# Interface edits to a minibinder against an SHSP domain

The starting design is a 92-residue minibinder that lays a long loop along the strands of its target, an SHSP domain-containing protein from Pentapetalae. All structures and binding outcomes described here are computed, and none has been measured.

Target sequence: MKASKPQLRYPVSLLDSPVVDVGPPADWVKINVQRTKDCFEVYALVPGLLREEVRVQSDPVGRLVISGQPEQLDNPWGVSPFKKVVSLPSRIDPHQTSAVVTLHGQLFVRVPFEQAAIS

Starting design: MKLSVNLFRKPYKFDGKDYPVLYARIKIDKGEILFSLTYDGDYPDVPVKDPKVSDKDFIKIVKYLRKHRKELFEKYKNLKENEEFDIEIDID

Backbone model:
Amino acid sequence: MKASKPQLRYPVSLLDSPVVDVGPPADWVKINVQRTKDCFEVYALVPGLLREEVRVQSDPVGRLVISGQPEQLDNPWGVSPFKKVVSLPSRIDPHQTSAVVTLHGQLFVRVPFEQAAIS
Amino acid sequence: MKLSVNLFRKPYKFDGKDYPVLYARIKIDKGEILFSLTYDGDYPDVPVKDPKVSDKDFIKIVKYLRKHRKELFEKYKNLKENEEFDIEIDID
Repeated sequence: MKASKPQLRYPVSLLDSPVVDVGPPADWVKINVQRTKDCFEVYALVPGLLREEVRVQSDPVGRLVISGQPEQLDNPWGVSPFKKVVSLPSRIDPHQTSAVVTLHGQLFVRVPFEQAAIS
Repeated sequence: MKLSVNLFRKPYKFDGKDYPVLYARIKIDKGEILFSLTYDGDYPDVPVKDPKVSDKDFIKIVKYLRKHRKELFEKYKNLKENEEFDIEIDID
């Protein structure tokens, strides 16, 4: 039995979520947002940063804050401190939100939707 | 499950202000999780994991740490930037 399927775990929609720099612009940090059935997925390039130099924060109204602080401010890569705010279009669950930083400077944030309100 | 936890401070400076963060680096078989103990009110930090740490382990560990975050922060908040401290936590 083969299970090879198209590699698009493809979200039904790509999102044009607003991304705003707080402070100096950080054009090298490219951010893409996708929506899947049960979460938002945020893909960010954070080159030259170690895991502990990247900080991700979220709140339930749908704001995701990605910031970075390189230890060496005069590094030859030209990476400087930055803060970006991503505005997601609906409420989320900050306590279920998780992030992964790879050695290649890829940040992936899985942002589950707000748990269905106990209605 | 027993967790090996390395506590350390990372200075975070932004917009002219210091935001020193007290981190817990959790080491398990598949890799590490980085969890902020400093935090906090309006914008909770999102914990970060190595790719090979399973979501199941990650969720379990983070849930425990969030439940006990204030206690752990109060106990270790005076750790200095050039210090680190290892503890063991049983989350079962």

Binder loop residues 43–51 form backbone hydrogen bonds with target V56, S58 and A99. A second binder loop places Y12 by target S67 and Q69, and F14 against target V22 and P81–K83. Salt bridges join binder E32 and D50 to target R51, binder D45 to target R55, and binder R25 to target E52. Each design is built on, and compared with, the best so far, called the incumbent.

1. P47V scores below the starting design and is dropped. Binder P47 shares a backbone hydrogen bond with target A99, whereas the valine variant cannot be placed reliably. Proline restricts backbone rotation, so it may hold the loop in a shape that suits the target strand.

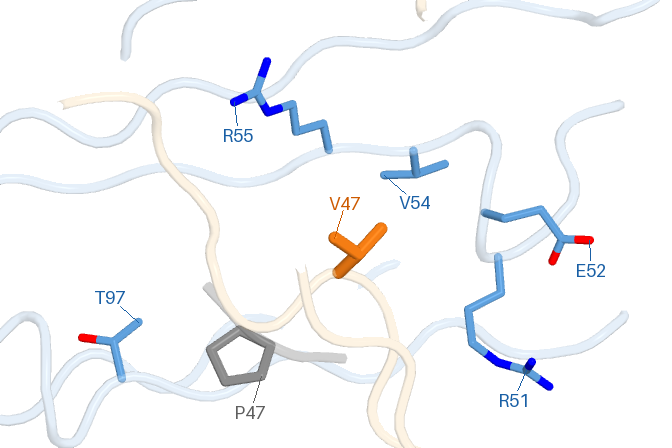
P47V overlaid on the earlier pose near target V54, R55 and T97, with the old side chain gray, the new one orange and target residues blue. Here and below, any dashes link polar atoms that lie close in one sampled model; the text goes by what most predictions agree on, which may be fewer bonds.

2. K13S/E32R/Y43F underperforms in silico, with no dependable binding mode. In the incumbent, binder K13 grazes target Q69, E32 pairs with target R51, and Y43 hydrogen-bonds to target R63. Reversing the charge beside an arginine is a plausible cost, but it cannot be separated from the other edits.

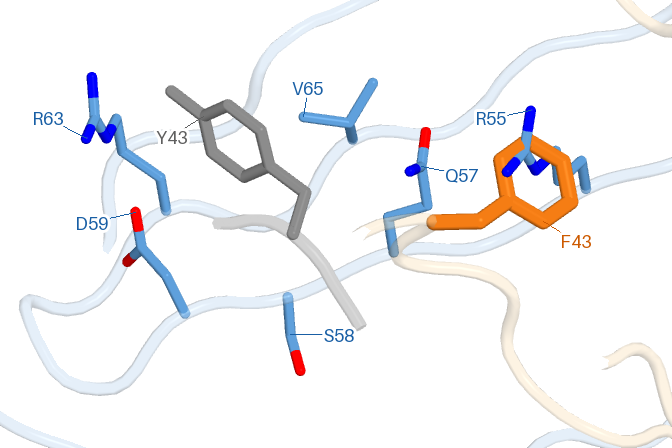
Y43F overlaid on the earlier pose, beside target Q57, D59, R63 and V65.

3. Y43L leaves predicted affinity about the same, so the incumbent stays. Leucine keeps the backbone hydrogen bond to target Q57 and the packing against target Q57, D59 and V65. Contact with target R63 disappears, as does the bond from binder D45 to target Q57, suggesting that neither is essential.

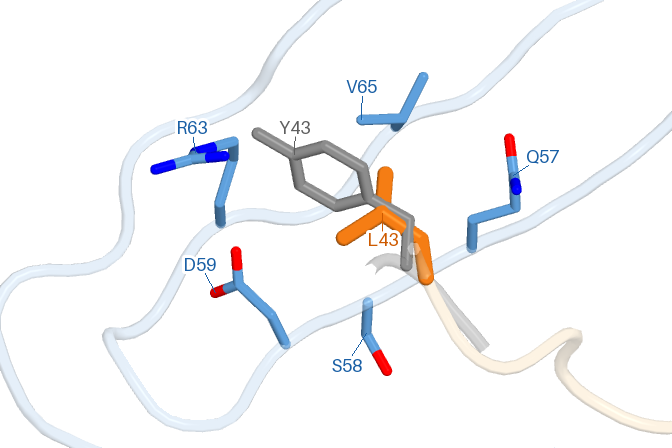
Y43L with target Q57, D59, R63 and V65.

4. V46T comes out ahead in the prediction and becomes the incumbent. Threonine retains the backbone bond to target V56 and still rests against target V56, T97 and S98, while exchanging Q57 for A99. It has valine's branched shape plus a hydroxyl, which may suit this partly polar site, although no new hydrogen bond appears.

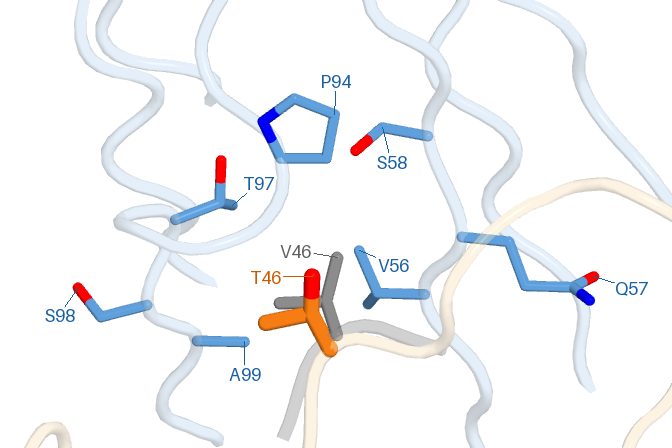
V46T among target V56, Q57, T97, S98 and A99.

5. K13R scores level with the incumbent and is not kept. Both residues make a backbone hydrogen bond with target Q69, which probably depends little on the side chain. Nearby bonds rearrange without net benefit, with binder Y12 trading target S67 for the backbone of target E52.

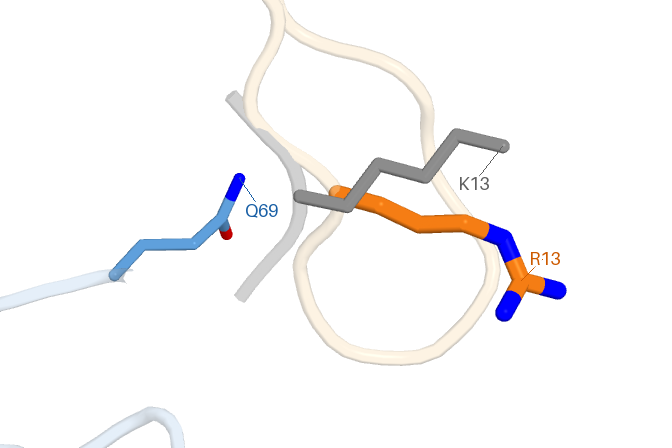
K13R next to target Q69.

6. With D50Q, predicted affinity is far lower. Binder D50 forms a salt bridge with target R51 that neutral glutamine cannot reproduce, and the variant's placement becomes uncertain. As the only edit, it suggests that this charge pair anchors the end of the long loop.

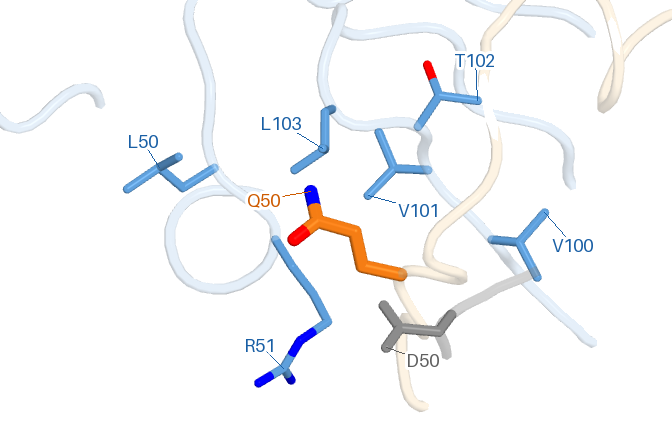
D50Q near target R51, V100, V101 and T102.

7. F14D/K49E falls far behind in the prediction, yielding no convincing complex. Binder F14 had rested on target P81, F82 and K83, while K49 lay against target V100 and bonded to the A99 backbone. Both edits put acids beside nonpolar surface, and either could be responsible.

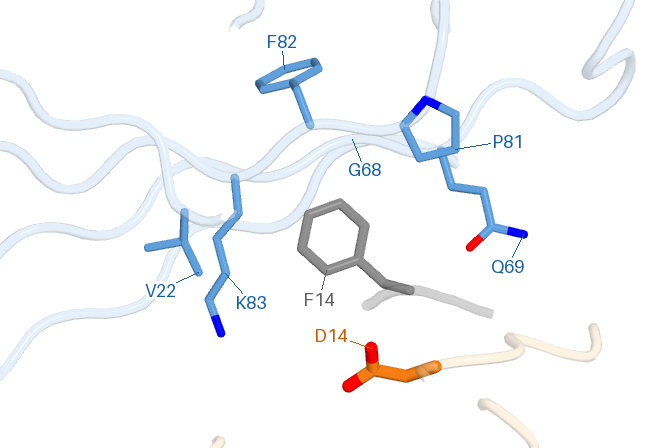
F14D overlaid on the earlier pose, near target V22, P81, F82 and K83.

8. Y12W/Y43L outperforms the incumbent in silico, and both edits are carried forward. Binder Y12 touched target R55 and Q69 and hydrogen-bonded to S67; tryptophan gives up that bond but spreads across target E53–R55 and S67–Q69. Binder position 43, which touched only target D59 in the incumbent, now also reaches Q57 and S58, and binder P11 gains a backbone bond to target Q69. Since Y43L alone was neutral earlier, the broad indole ring is the likelier contributor, though the backgrounds differ.

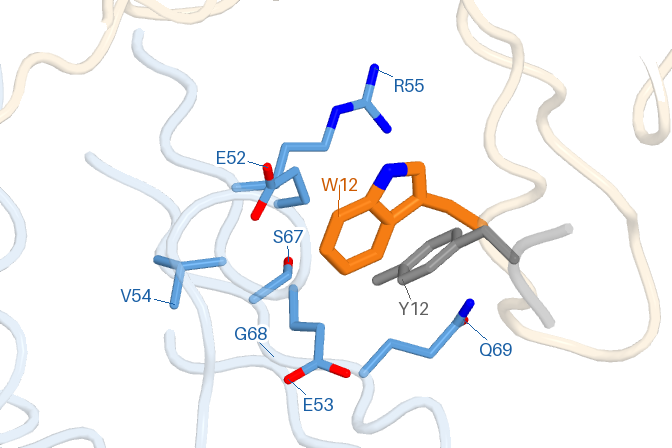
Y12W with target E53, V54, R55, S67, G68 and Q69.

9. P47M scores far below the new incumbent. The proline's backbone bond with target A99 gives way to a complex too uncertain to interpret. A branched and a flexible hydrophobic replacement have now both fared worse, which points to proline's backbone constraint as the useful property.

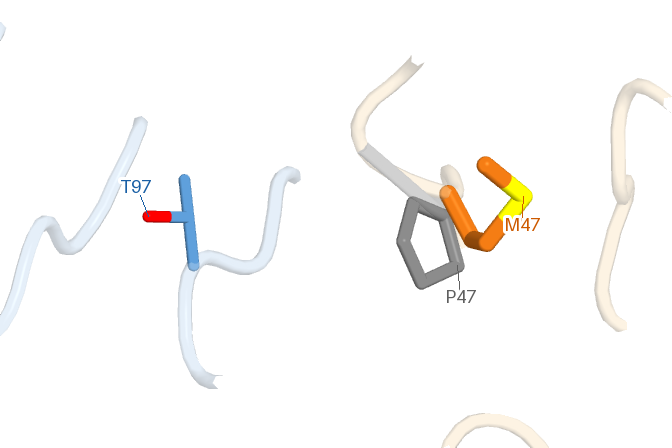
P47M beside target T97.

10. Predicted affinity is lower for F14I/E32F/L34I. Binder position 14 loses its packing on target K83, and F32 gives up the salt bridge to target R51 with no lasting contact in return. Binder I34 still meets target R51 and E52, so the other two edits look more costly, though packing also shifts elsewhere.

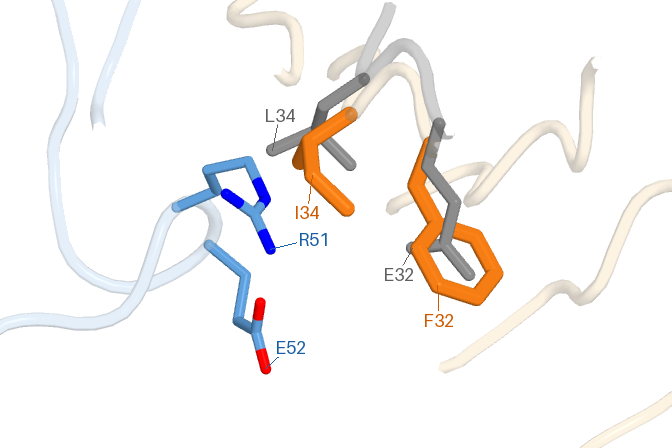
L34I and E32F with target R51 and E52.

11. L34F/K49L underperforms by a wide margin in silico and has no reliable docked arrangement. Binder L34 had fitted against target R51 and E52, and K49 lay on target V100 with backbone bonds to A99 and V101. The ring may crowd the first site, or branched leucine may disturb the strand pairing at the second.

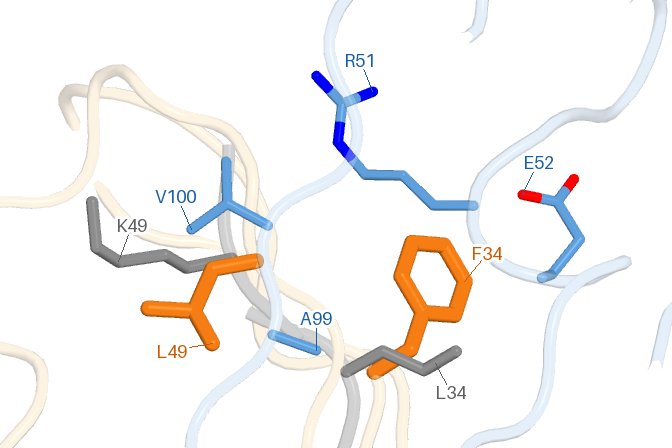
K49L and L34F with target R51, E52, A99 and V100.

12. F8N comes out far behind in the prediction, with the binder's position unresolved. Binder F8 only brushes target E52, so its contacts do not explain the loss. The aromatic ring may instead support the binder's first strand and the loop that follows.

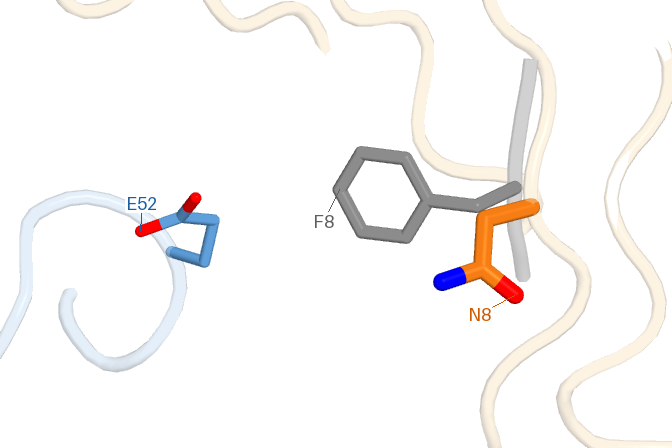
F8N near target E52.

13. R66S scores above the incumbent and replaces it. From the binder's first helix, R66 leaned on target H95 and hydrogen-bonded to its backbone, whereas serine makes no persistent target contact. The contacts do not account for the gain, although removing a long, charged side chain might let the neighboring interface settle.

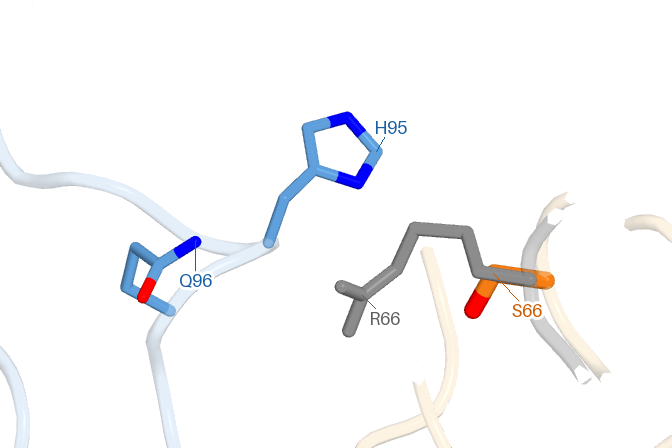
R66S with target H95 and Q96.

14. D45E/F58N makes little difference to predicted affinity and is set aside. Binder E45 preserves the salt bridge to target R55 and adds packing on Q57, while binder N58 scarcely reaches target S98, where phenylalanine had rested. The backbone bond from binder P47 to target A99 is among the contacts lost elsewhere. Gains and losses may cancel, or all may be minor.

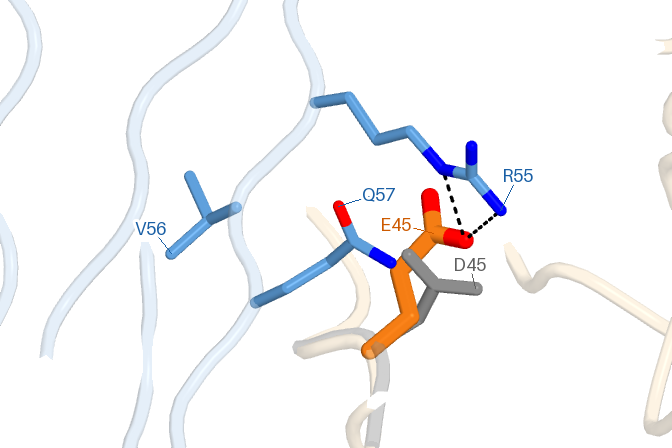
D45E alongside target R55, V56 and Q57.

15. For V21W/L43Q/P47S, predicted affinity is much lower, and no trustworthy complex emerges. Binder V21 had been marginal to target R55, L43 covered target Q57–D59 and V65, and P47 bonded to target A99. The result fits the earlier proline replacements, but added bulk at 21 or polarity at 43 could also contribute.

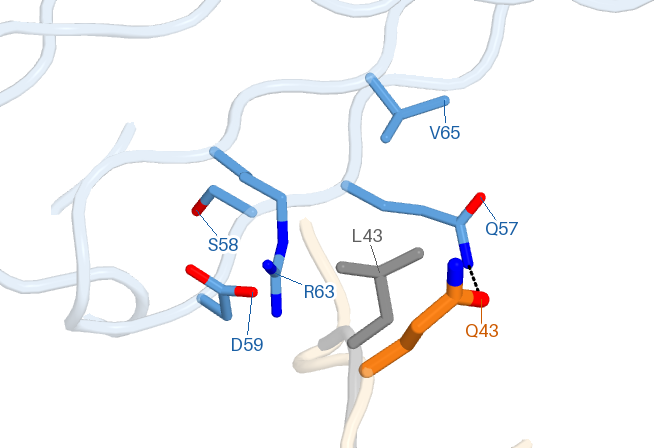
L43Q with target Q57, S58, D59 and V65.

16. F14L/L43F/D45E comes out ahead in the prediction, and all three edits enter the incumbent. Binder position 14 moves from packing on target K83 to bonding with it through the backbone and lying against P81 and F82. Binder F43 keeps leucine's packing partners, though not its hydrogen bond, and E45 holds target R55 while reaching Q57. Binder D15 also gains salt bridges to target R55 and K83, while P47 loses its bond to target A99. A better seated second loop may explain the gain, but no single edit can be credited.

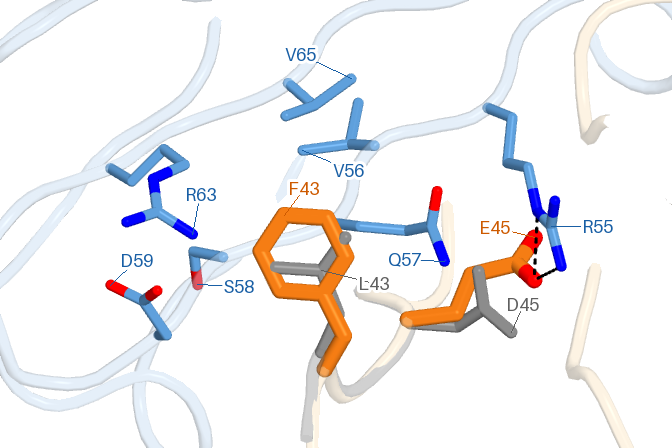
L43F and D45E with target R55, Q57, S58, D59 and V65.

17. L14F/T46V, which restores two starting residues, scores far below the incumbent. Binder V46 keeps the same partners as threonine, while F14 shifts from target P81 toward V22 and loses the backbone bond to K83. Both salt bridges of binder D15 vanish, and W12 leaves target S67. These losses suggest a displaced second loop, though the earlier advantage of threonine means both edits may matter.

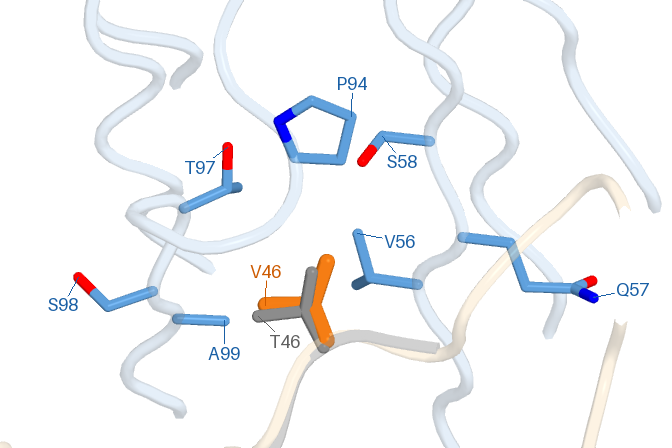
T46V among target V56, T97, S98 and A99.

18. K10M/R25K/F43N underperforms in silico. Binder M10 loses lysine's hydrogen bond to the target Q69 backbone, and small, polar N43 only skims the Q57–D59 stretch of the target that phenylalanine covered. Binder K25 replaces a like-charge approach to target R51 with a salt bridge to E52, which is apparently too little to compensate.

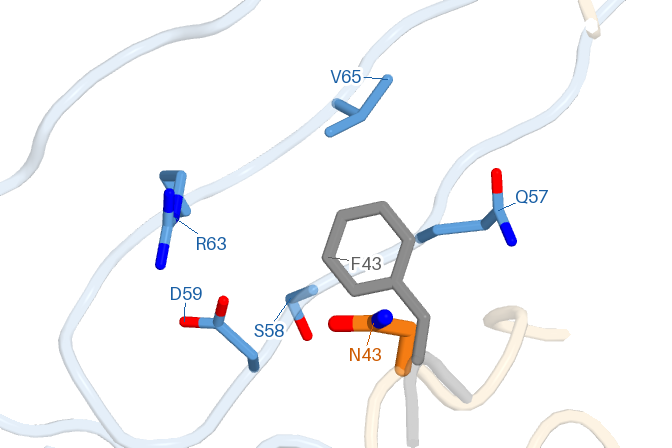
F43N beside target Q57, S58, D59 and V65.

19. F8L/W12F ends far behind in the prediction, without a well-defined placement. Binder F8 had only slight contact with target E52, but W12 spanned target E53–R55 and S67–Q69. A smaller ring probably covers less of that surface, yet position 8 was sensitive on its own, so the cause remains open.

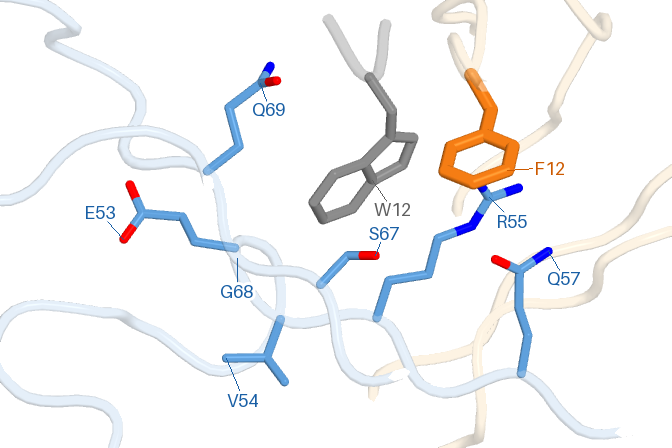
W12F overlaid on the earlier pose, near target E53–R55 and S67–Q69.

The best design overall is design 16, which carries Y12W/F14L/Y43F/D45E/V46T/R66S. Its interface is confidently modelled, and its predicted affinity is far higher than that of the start.

Final design: MKLSVNLFRKPWKLDGKDYPVLYARIKIDKGEILFSLTYDGDFPETPVKDPKVSDKDFIKIVKYLSKHRKELFEKYKNLKENEEFDIEIDID

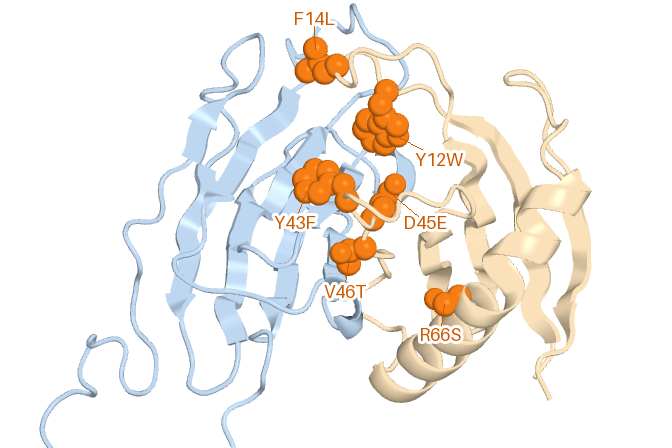
The final complex, with the target pale blue, the binder pale orange and side chains that differ from the start as orange spheres.

The predictions favor a binder that holds this target with two loops. In the long loop, binder positions 44, 46 and 49 pair with the backbone of target S58, V56, A99 and V101. The preferred side chains there are a sizeable hydrophobic or aromatic residue at 43, threonine at 46, proline at 47, and acids at 45 and 50 facing target R55 and R51. In the second loop, the predictions favor tryptophan at 12 across target E53–R55 and S67–Q69, leucine at 14 against target P81 and F82, and an acid at 15 between target R55 and K83, although these preferences come from combined edits.

Outside the loops, binder F8 is worth keeping despite its slight contact, and serine is preferred to arginine at 66. The clearest things to avoid are replacing binder P47, neutralizing D50 and making position 8 small and polar. Designs that remove the acid at 32, replace K49 or put a polar amide at 43 also fall behind in the predictions, though always in the company of other edits.